User: The target is a lipocalin-like domain-containing protein from Flavobacteriaceae.

Target sequence: MKIHKLSVILLFAASLLCMQCDDDDDQPSMVCDFTTIIDNELYQNAQSAFYSLVSAQIDEDCLNIKISSSGCSGETWVLELVDSGGVLDSDPPQRNLKFVLTNNEACLAIFEQERSFDLTSLQVEDTNEVILNVEDFPEPITYSY

Starting minibinder sequence: NDEERKRELHFRIMFHAKNMVHMAEKSGNPEMARQANALYDELLDALDAFDGDADELEVMVDEFAERFQAIIAQ

Modelled complex:
């Protein structure tokens, strides 16, 4: 009897620990490769190397982009997505962004590379979507959340 | 065909040259930037005057690419 009560208490405590460890569960987060940078000074002043947009689409919280540029492989390119920090007061709200490519590859060949960028920092309070005006894109894209 | 290949070569060298000038301008070396911009202007003149086939254009494009690379590597 006394030993059984102690065993039950230990089992109950273990259950409590499991509940506390629970799930906040994370489903495996959708891992985008990079964060989006919110920085007005960078948005205004950064100078990008030249690139062509091949494709862009949003999958959940990631902006998946394919670009082309000159280089040797494209694997050393650094591509940053930069938000101006401003939110335009419309419905839905709008944000202004640009890509900044750092390209130190000096070969003549043309390569394509894919990158993905986490858009969650761009969400606007009390909304379920935001229009992203990305510089040099042919049309704005809508991020729904 | 020959005309498609010439368009591809033209696109390739123009893209490369713009990025080489950009790289030279970001280097903080004014002489490198001046050399790259001068070579870019020379390339535009050479392309404008070019009157050959795709094989001849490829030779010219490769020579300009080597000259740009040499500027950046100094």
């Amino acid at each position: 009897m006394k030993i059984h009560k102690l065993s039950v208490i230990l089992l109950f405590a273990a259950s409590l620990l499991c509940m506390q460890c629970d799930d906040d569960d994370d489903q495996p987060s959708m891992v985008c490769d990079f964060t989006t940078i919110i920085d007005n000074e960078l948005y205004q002043n950064a100078q990008s190397a030249f690139y062509s947009l091949v494709s862009a689409q949003i999958d959940e919280d990631c902006l998946n982009i394919k670009i082309s540029s000159s280089g040797c492989s494209g694997e050393t390119w650094v591509l940053e997505l930069v938000d101006s920090g401003g939110v335009l007061d419309s419905d839905p709200p709008q944000r202004n962004l640009k890509f900044v490519l750092t390209n130190n590859e000096a070969c003549l060949a043309i390569f394509e590379q894919e990158r993905s960028f986490d858009l969650t920092s761009l969400q606007v309070e009390d909304t379920n979507e935001v229009i992203l005006n990305v510089e040099d894109f042919p049309e704005p894209i809508t991020y729904s959340y | 065909n020959d005309e498609e290949r010439k368009r591809e070569l033209h696109f390739r060298i123009m893209f490369h040259a713009k990025n080489m000038v950009h790289m030279a301008e970001k280097s903080g070396n004014p002489e490198m930037a001046r050399q790259a911009n001068a070579l870019y202007d020379e390339l535009l003149d050479a392309l404008d005057a070019f009157d050959g086939d795709a094989d001849e254009l490829e030779v010219m494009v490769d020579e300009f690419a080597e000259r740009f690379q040499a500027i950046i590597a100094q």

Advisor: All the structures and effects described here come from computation, and none from experiment.

User: The first step is Ala65→Ile, in the binder's third helix. What happens?

Advisor: The modelled interface deteriorates sharply. In the starting design, Ala65 rests against the target's Leu108, a loop residue. With isoleucine there, the binder has no reliable predicted placement on the target, so there are no new contacts to inspect. A larger hydrophobic side chain might seem a natural partner for leucine, but the likely problem is space: isoleucine branches close to the backbone and may not fit where a methyl group does. The starting design remains the reference, the best so far, against which the next replacement is judged.

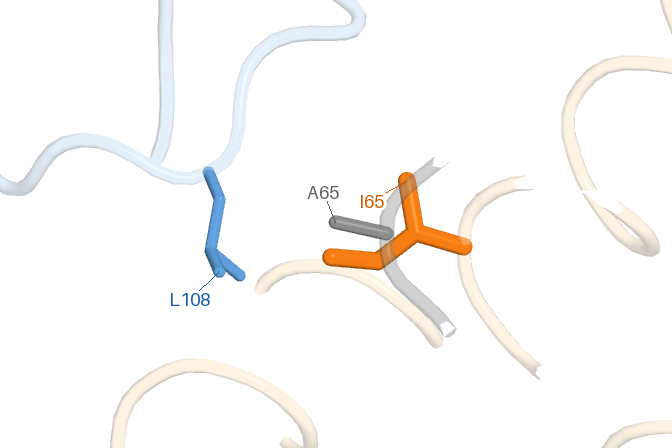
Ala65→Ile beside the target's Leu108, with the old side chain in gray, the new one in orange and target residues in blue. Throughout, dashed lines are the polar contacts of just the one model drawn; some don't hold up in repeat predictions, and the text doesn't count them.

User: What about Ala65→Lys at the same position?

Advisor: This variant is expected to be a much weaker binder, and the prediction again fails to settle on a bound arrangement. Lysine is unbranched and flexible, but it is long and brings a charge to the spot where alanine meets the target's nonpolar Leu108. Since it shares greater size with isoleucine, crowding is the simplest inference. Ala65 stays.

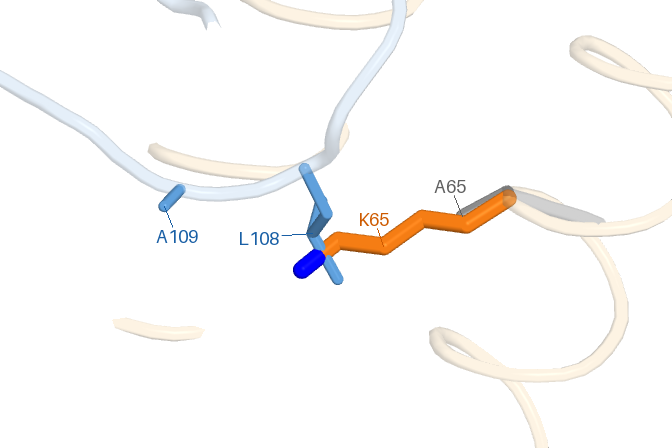
Ala65→Lys, with the variant laid onto the earlier design's pose near the target's Leu108 and Ala109.

User: How does Met20→Phe in the first helix fare?

Advisor: Computed binding goes down steeply. The binder's Met20 lies against Ala106 in a target loop, whereas the phenylalanine variant gives no trustworthy complex. Both side chains are hydrophobic, but methionine can bend to fit its surroundings. A broad, rigid ring may push against the loop or disturb the binder's own helices. The reference keeps methionine.

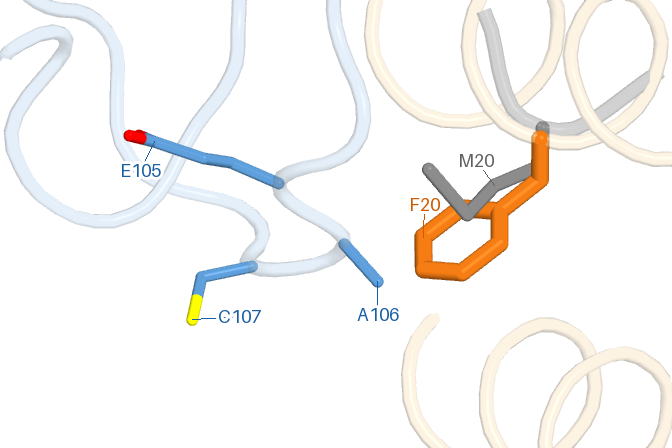
Met20→Phe, with the variant laid onto the earlier design's pose near the target's Glu105, Ala106 and Cys107.

User: And Gln69→Met, in the third helix?

Advisor: It is predicted to bind more weakly. The binder's Gln69 both touches the target's Ala106 and forms a hydrogen bond to its backbone. Methionine has a similar reach and keeps the touch, but it has no amide to make the bond. That suggests the polar tip is what makes glutamine useful here, and the replacement is dropped.

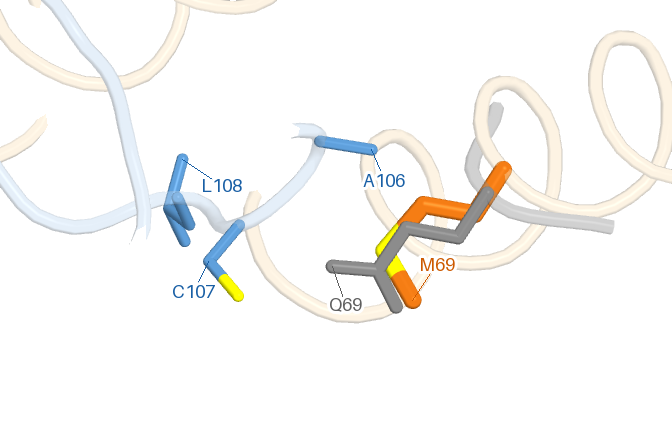
Gln69→Met beside the target's Ala106, Cys107 and Leu108.

User: Next is His22→Lys, in the first helix. What does that do?

Advisor: The replacement is predicted to be harmful. The binder's His22 lies along the target loop formed by Gln47, Ser48 and Ala49, and hydrogen-bonds to the backbone of Ala49. Lysine only grazes Ser48, giving up the bond and most of the contact. Its long chain and charged end may be better accommodated in water than against this loop. The reference is unchanged.

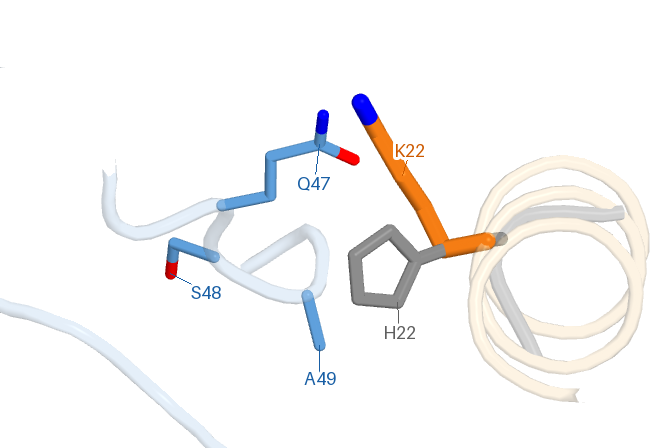
His22→Lys beside the target's Gln47, Ser48 and Ala49.

User: What if it is His22→Val?

Advisor: The modelled interface improves. Valine also gives up histidine's hydrogen bond to the target's Ala49, but it nestles against Gln47 and Phe50, offering a nonpolar surface to the aromatic ring. New contacts appear further along the helix too: the binder's Glu25 hydrogen-bonds to the target's Gln47, and the binder's Lys26 to that residue's backbone.

A plausible reading is that a compact side chain lets this end of the helix settle against the loop. Histidine's bond is evidently dispensable when other contacts make up for it, as they do not with lysine. The Val22 design becomes the reference.

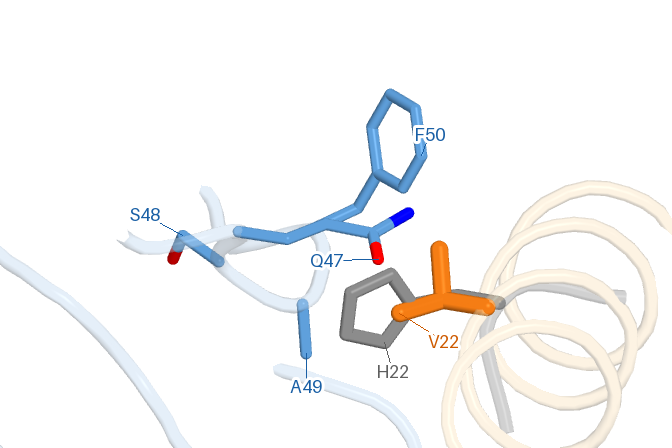
His22→Val beside the target's Gln47, Ser48, Ala49 and Phe50.

User: How does Arg12→Ala, earlier in that helix, compare with it?

Advisor: It is predicted to bind far more weakly. The binder's Arg12 lies across the target's Leu108 and Ile110, and with alanine no dependable binding position emerges. Although arginine is charged at its tip, its stalk is hydrocarbon and can cover nonpolar side chains. Alanine probably leaves that patch bare, though this replacement alone cannot separate the loss of length from the loss of charge. Arg12 is retained.

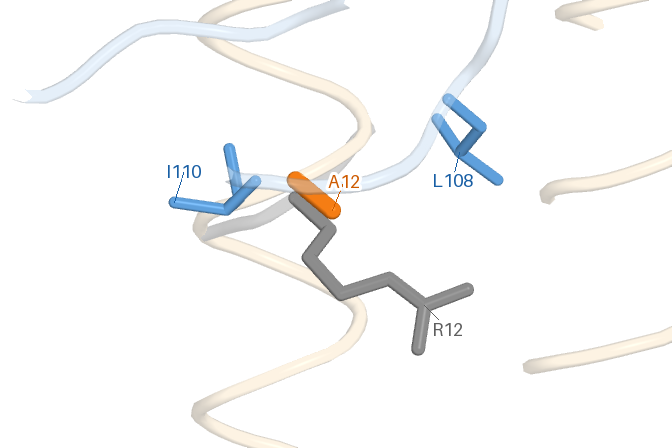
Arg12→Ala beside the target's Leu108 and Ile110.

User: What comes of Arg67→Lys in the third helix?

Advisor: Computed binding is essentially unchanged. Neither arginine nor lysine at this binder position makes a consistent contact with the target. The swap also preserves the positive charge and suits a helix, so there is little reason to expect a difference. With no gain, it is not carried forward.

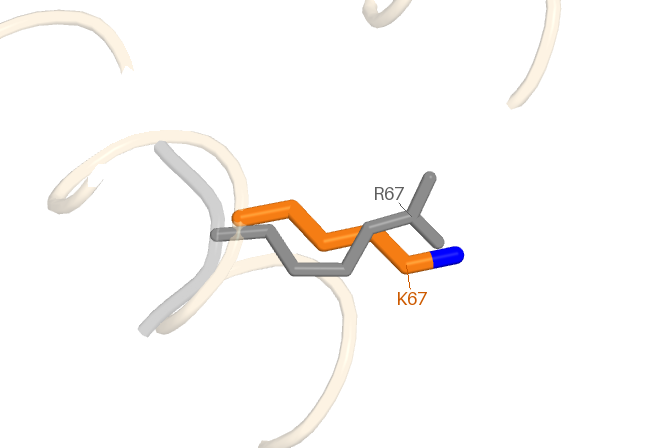
Arg67→Lys, with no target residue close enough to be drawn.

User: What does Ala65→Glu do?

Advisor: The result is expected to be a far weaker binder than the reference. Alanine's contact with the target's Leu108 gives way to a complex that cannot be modelled with any certainty. A carboxylate is a poor neighbour for leucine, but charge cannot be the whole explanation, since hydrophobic, positive and negative replacements all fare badly here. Each is larger than alanine, which points to a tight space. Ala65 is kept.

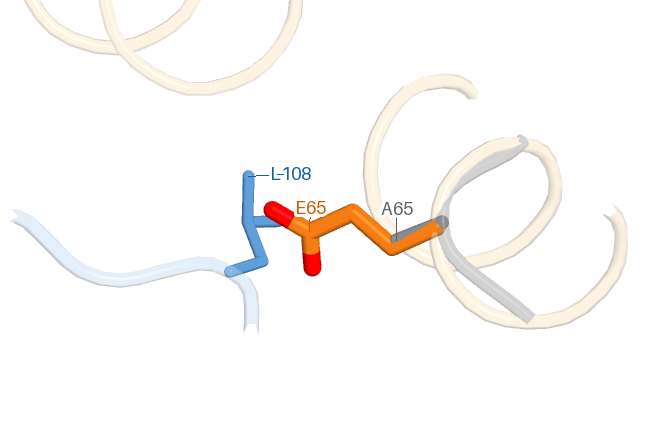
Ala65→Glu, with the variant laid onto the earlier design's pose near the target's Leu108.

User: And Lys18→Gln, in the first helix?

Advisor: This one is predicted to be helpful. The binder's Lys18 leans on the target's Phe50, and glutamine does the same, so the contacts do not explain the gain. A shorter, neutral side chain may be less costly to shield from water beside the ring, but that is conjecture. Gln18 joins Val22 in the new reference.

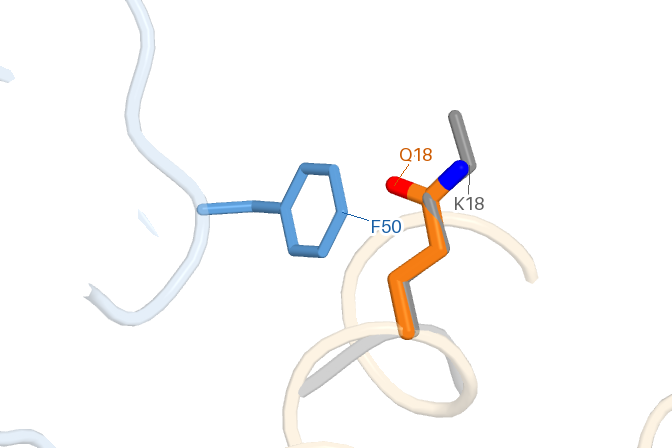
Lys18→Gln beside the target's Phe50.

User: What about Asp62→Phe, in the third helix?

Advisor: The replacement is predicted to be harmless, with no clear benefit. The binder's Asp62 only brushes the target's Leu108, while phenylalanine makes fuller contact with it. Meanwhile, the binder's Arg12 gains a hydrogen bond to the backbone of Leu108 but loses its contact with the target's Ile110. These changes may offset each other, so added hydrophobic contact need not be a net gain. The reference keeps Asp62.

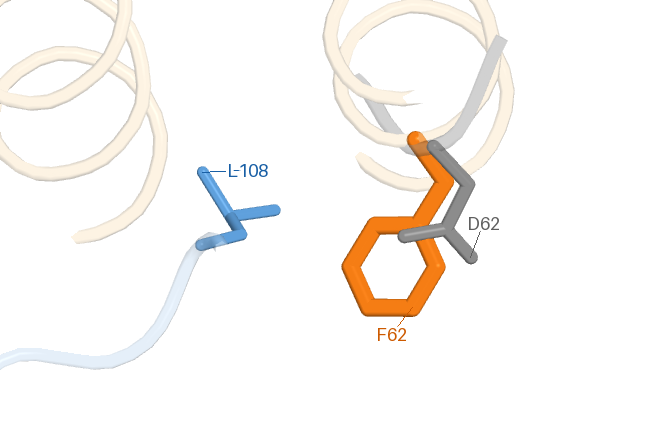
Asp62→Phe beside the target's Leu108.

User: How does Phe15→Tyr in the first helix turn out?

Advisor: The modelled interface deteriorates greatly. In the reference, the binder's Phe15 sits among the target's Phe50, Tyr51, Ser68, Ser69 and Ile110, where a loop meets the strands. Tyrosine keeps most of these neighbours and adds a hydrogen bond to the target's Ser52. However, it loses Ser68, and the binder's Asn19 no longer rests against the target's Phe50.

The inference is that the site has little spare room, and that fitting the hydroxyl shifts the helix at a cost the new bond cannot repay. Tyrosine is not adopted.

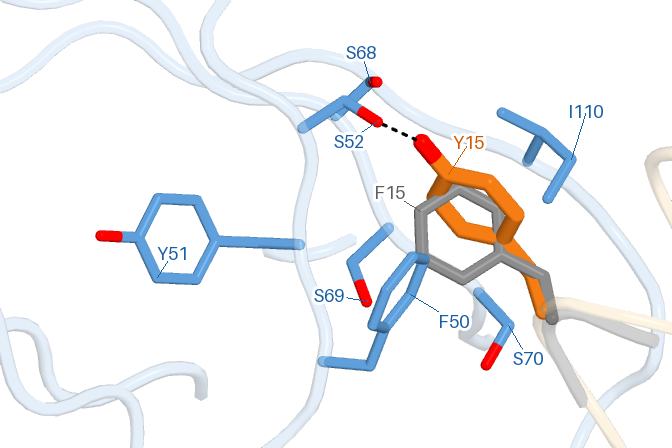
Phe15→Tyr among the target's Phe50, Tyr51, Ser52, Ser68, Ser69, Ser70 and Ile110.

User: What is the effect of Arg12→Met?

Advisor: It is predicted to bind about as tightly as the reference. Arginine reaches both Leu108 and Ile110 on the target, while methionine keeps only Leu108. Set beside the large drop with alanine, this suggests that the position needs enough side chain to cover Leu108 and can do without the positive charge. Methionine offers no advantage, so Arg12 remains.

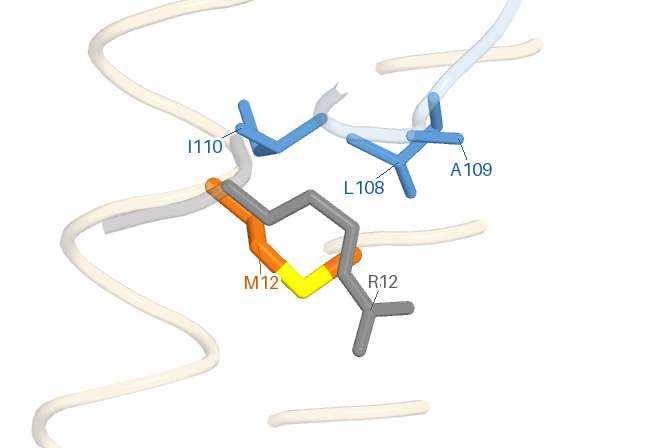
Arg12→Met beside the target's Leu108, Ala109 and Ile110.

User: And Asp62→Gln?

Advisor: The modelled interface is much the same. Glutamine, like aspartate, makes only glancing contact with the target's Leu108. Acidic, neutral polar and aromatic side chains all give similar results at this binder position, which suggests that it lies on a tolerant rim of the interface. The reference stands.

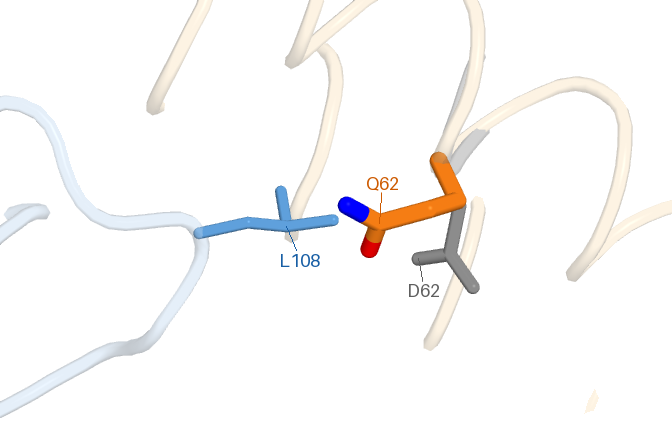
Asp62→Gln beside the target's Leu108.

User: What happens with Asn19→Ser, in the first helix?

Advisor: Computed binding falls a long way. The binder's Asn19 sits against the target's Phe50 and hydrogen-bonds to its backbone, as well as to the target's Ser69 and Ser70. With serine, the prediction finds no convincing way to seat the binder. Asparagine's amide can donate and accept hydrogen bonds in several directions, tying the loop and the strand to the helix. Serine is polar too, but its hydroxyl is probably too close to the backbone to span those partners. Asn19 stays.

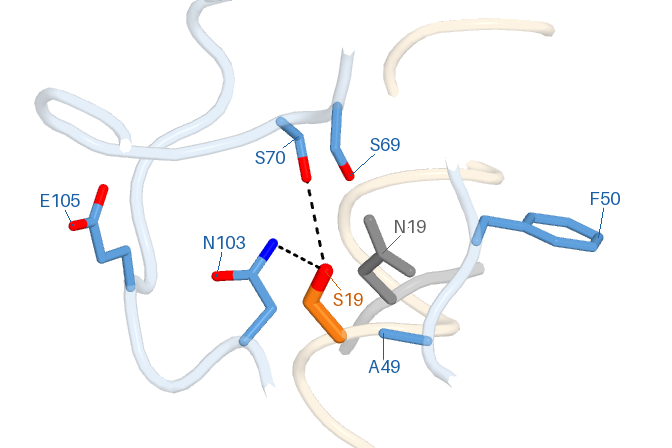
Asn19→Ser near the target's Ala49, Phe50, Ser69, Ser70, Asn103 and Glu105.

User: How does Phe15→Met fare?

Advisor: This variant is predicted to bind more tightly. Methionine preserves phenylalanine's contacts with the target's Phe50, Tyr51, Ser69 and Ile110, and exchanges Ser68 for Ser70. That small difference does not by itself explain the gain. Taken with tyrosine, it suggests a snug site in which a slim, flexible hydrophobic chain fits more easily than a ring, especially an enlarged one. Met15 enters the reference.

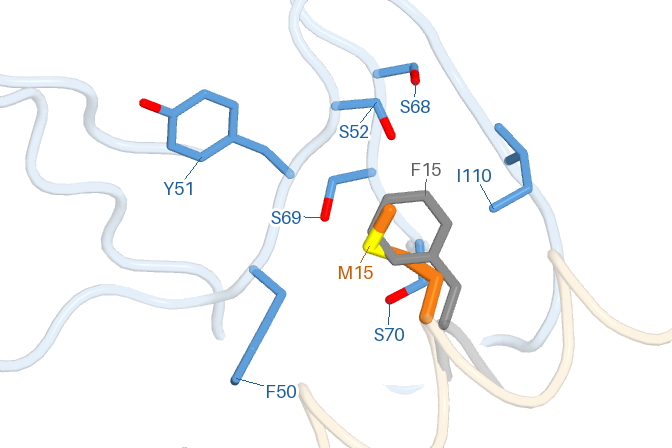
Phe15→Met among the target's Phe50, Tyr51, Ser52, Ser68, Ser69, Ser70 and Ile110.

User: Which design is best overall?

Advisor: The one combining His22→Val, Lys18→Gln and Phe15→Met. It is expected to be a much stronger binder than the starting design, and its interface is predicted with confidence. All three replacements lie in the first helix and touch the target's Phe50.

Final sequence: NDEERKRELHFRIMMHAQNMVVMAEKSGNPEMARQANALYDELLDALDAFDGDADELEVMVDEFAERFQAIIAQ

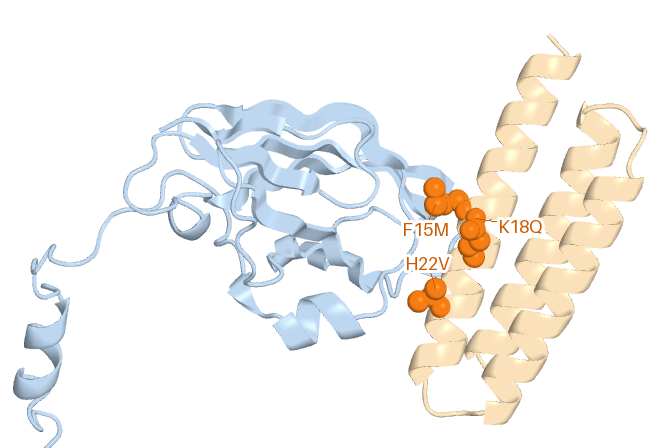
The whole final complex, with the target in pale blue, the binder in pale orange and the side chains that differ from the start as orange spheres.

User: So what does this target want from a binder?

Advisor: Around the target's Phe50, the predictions favor a close fit from the first helix. That means flexible, hydrophobic methionine at binder position 15, neutral glutamine at 18 and compact valine at 22, with Glu25 and Lys26 hydrogen-bonding to the target's Gln47. Asn19 appears central, its amide linking the target's Phe50 backbone with Ser69 and Ser70.

Around the target's Ala106, Leu108 and Ile110, they favor a long side chain such as arginine or methionine at binder position 12, pliable methionine at 20, small alanine at 65 and a hydrogen-bonding glutamine at 69. The binder's His16 also bonds to the Ala106 backbone, while its Phe11, Met23 and Val61 touch the target's Ile110, Asn104 and Leu108 respectively, though none of these is varied. Binder positions 62 and 67 tolerate the replacements tried.

The predictions argue against enlarging Ala65, placing phenylalanine at 20 or tyrosine at 15, cutting back the side chains at 12 or 19, putting lysine at 22 and removing the amide at 69.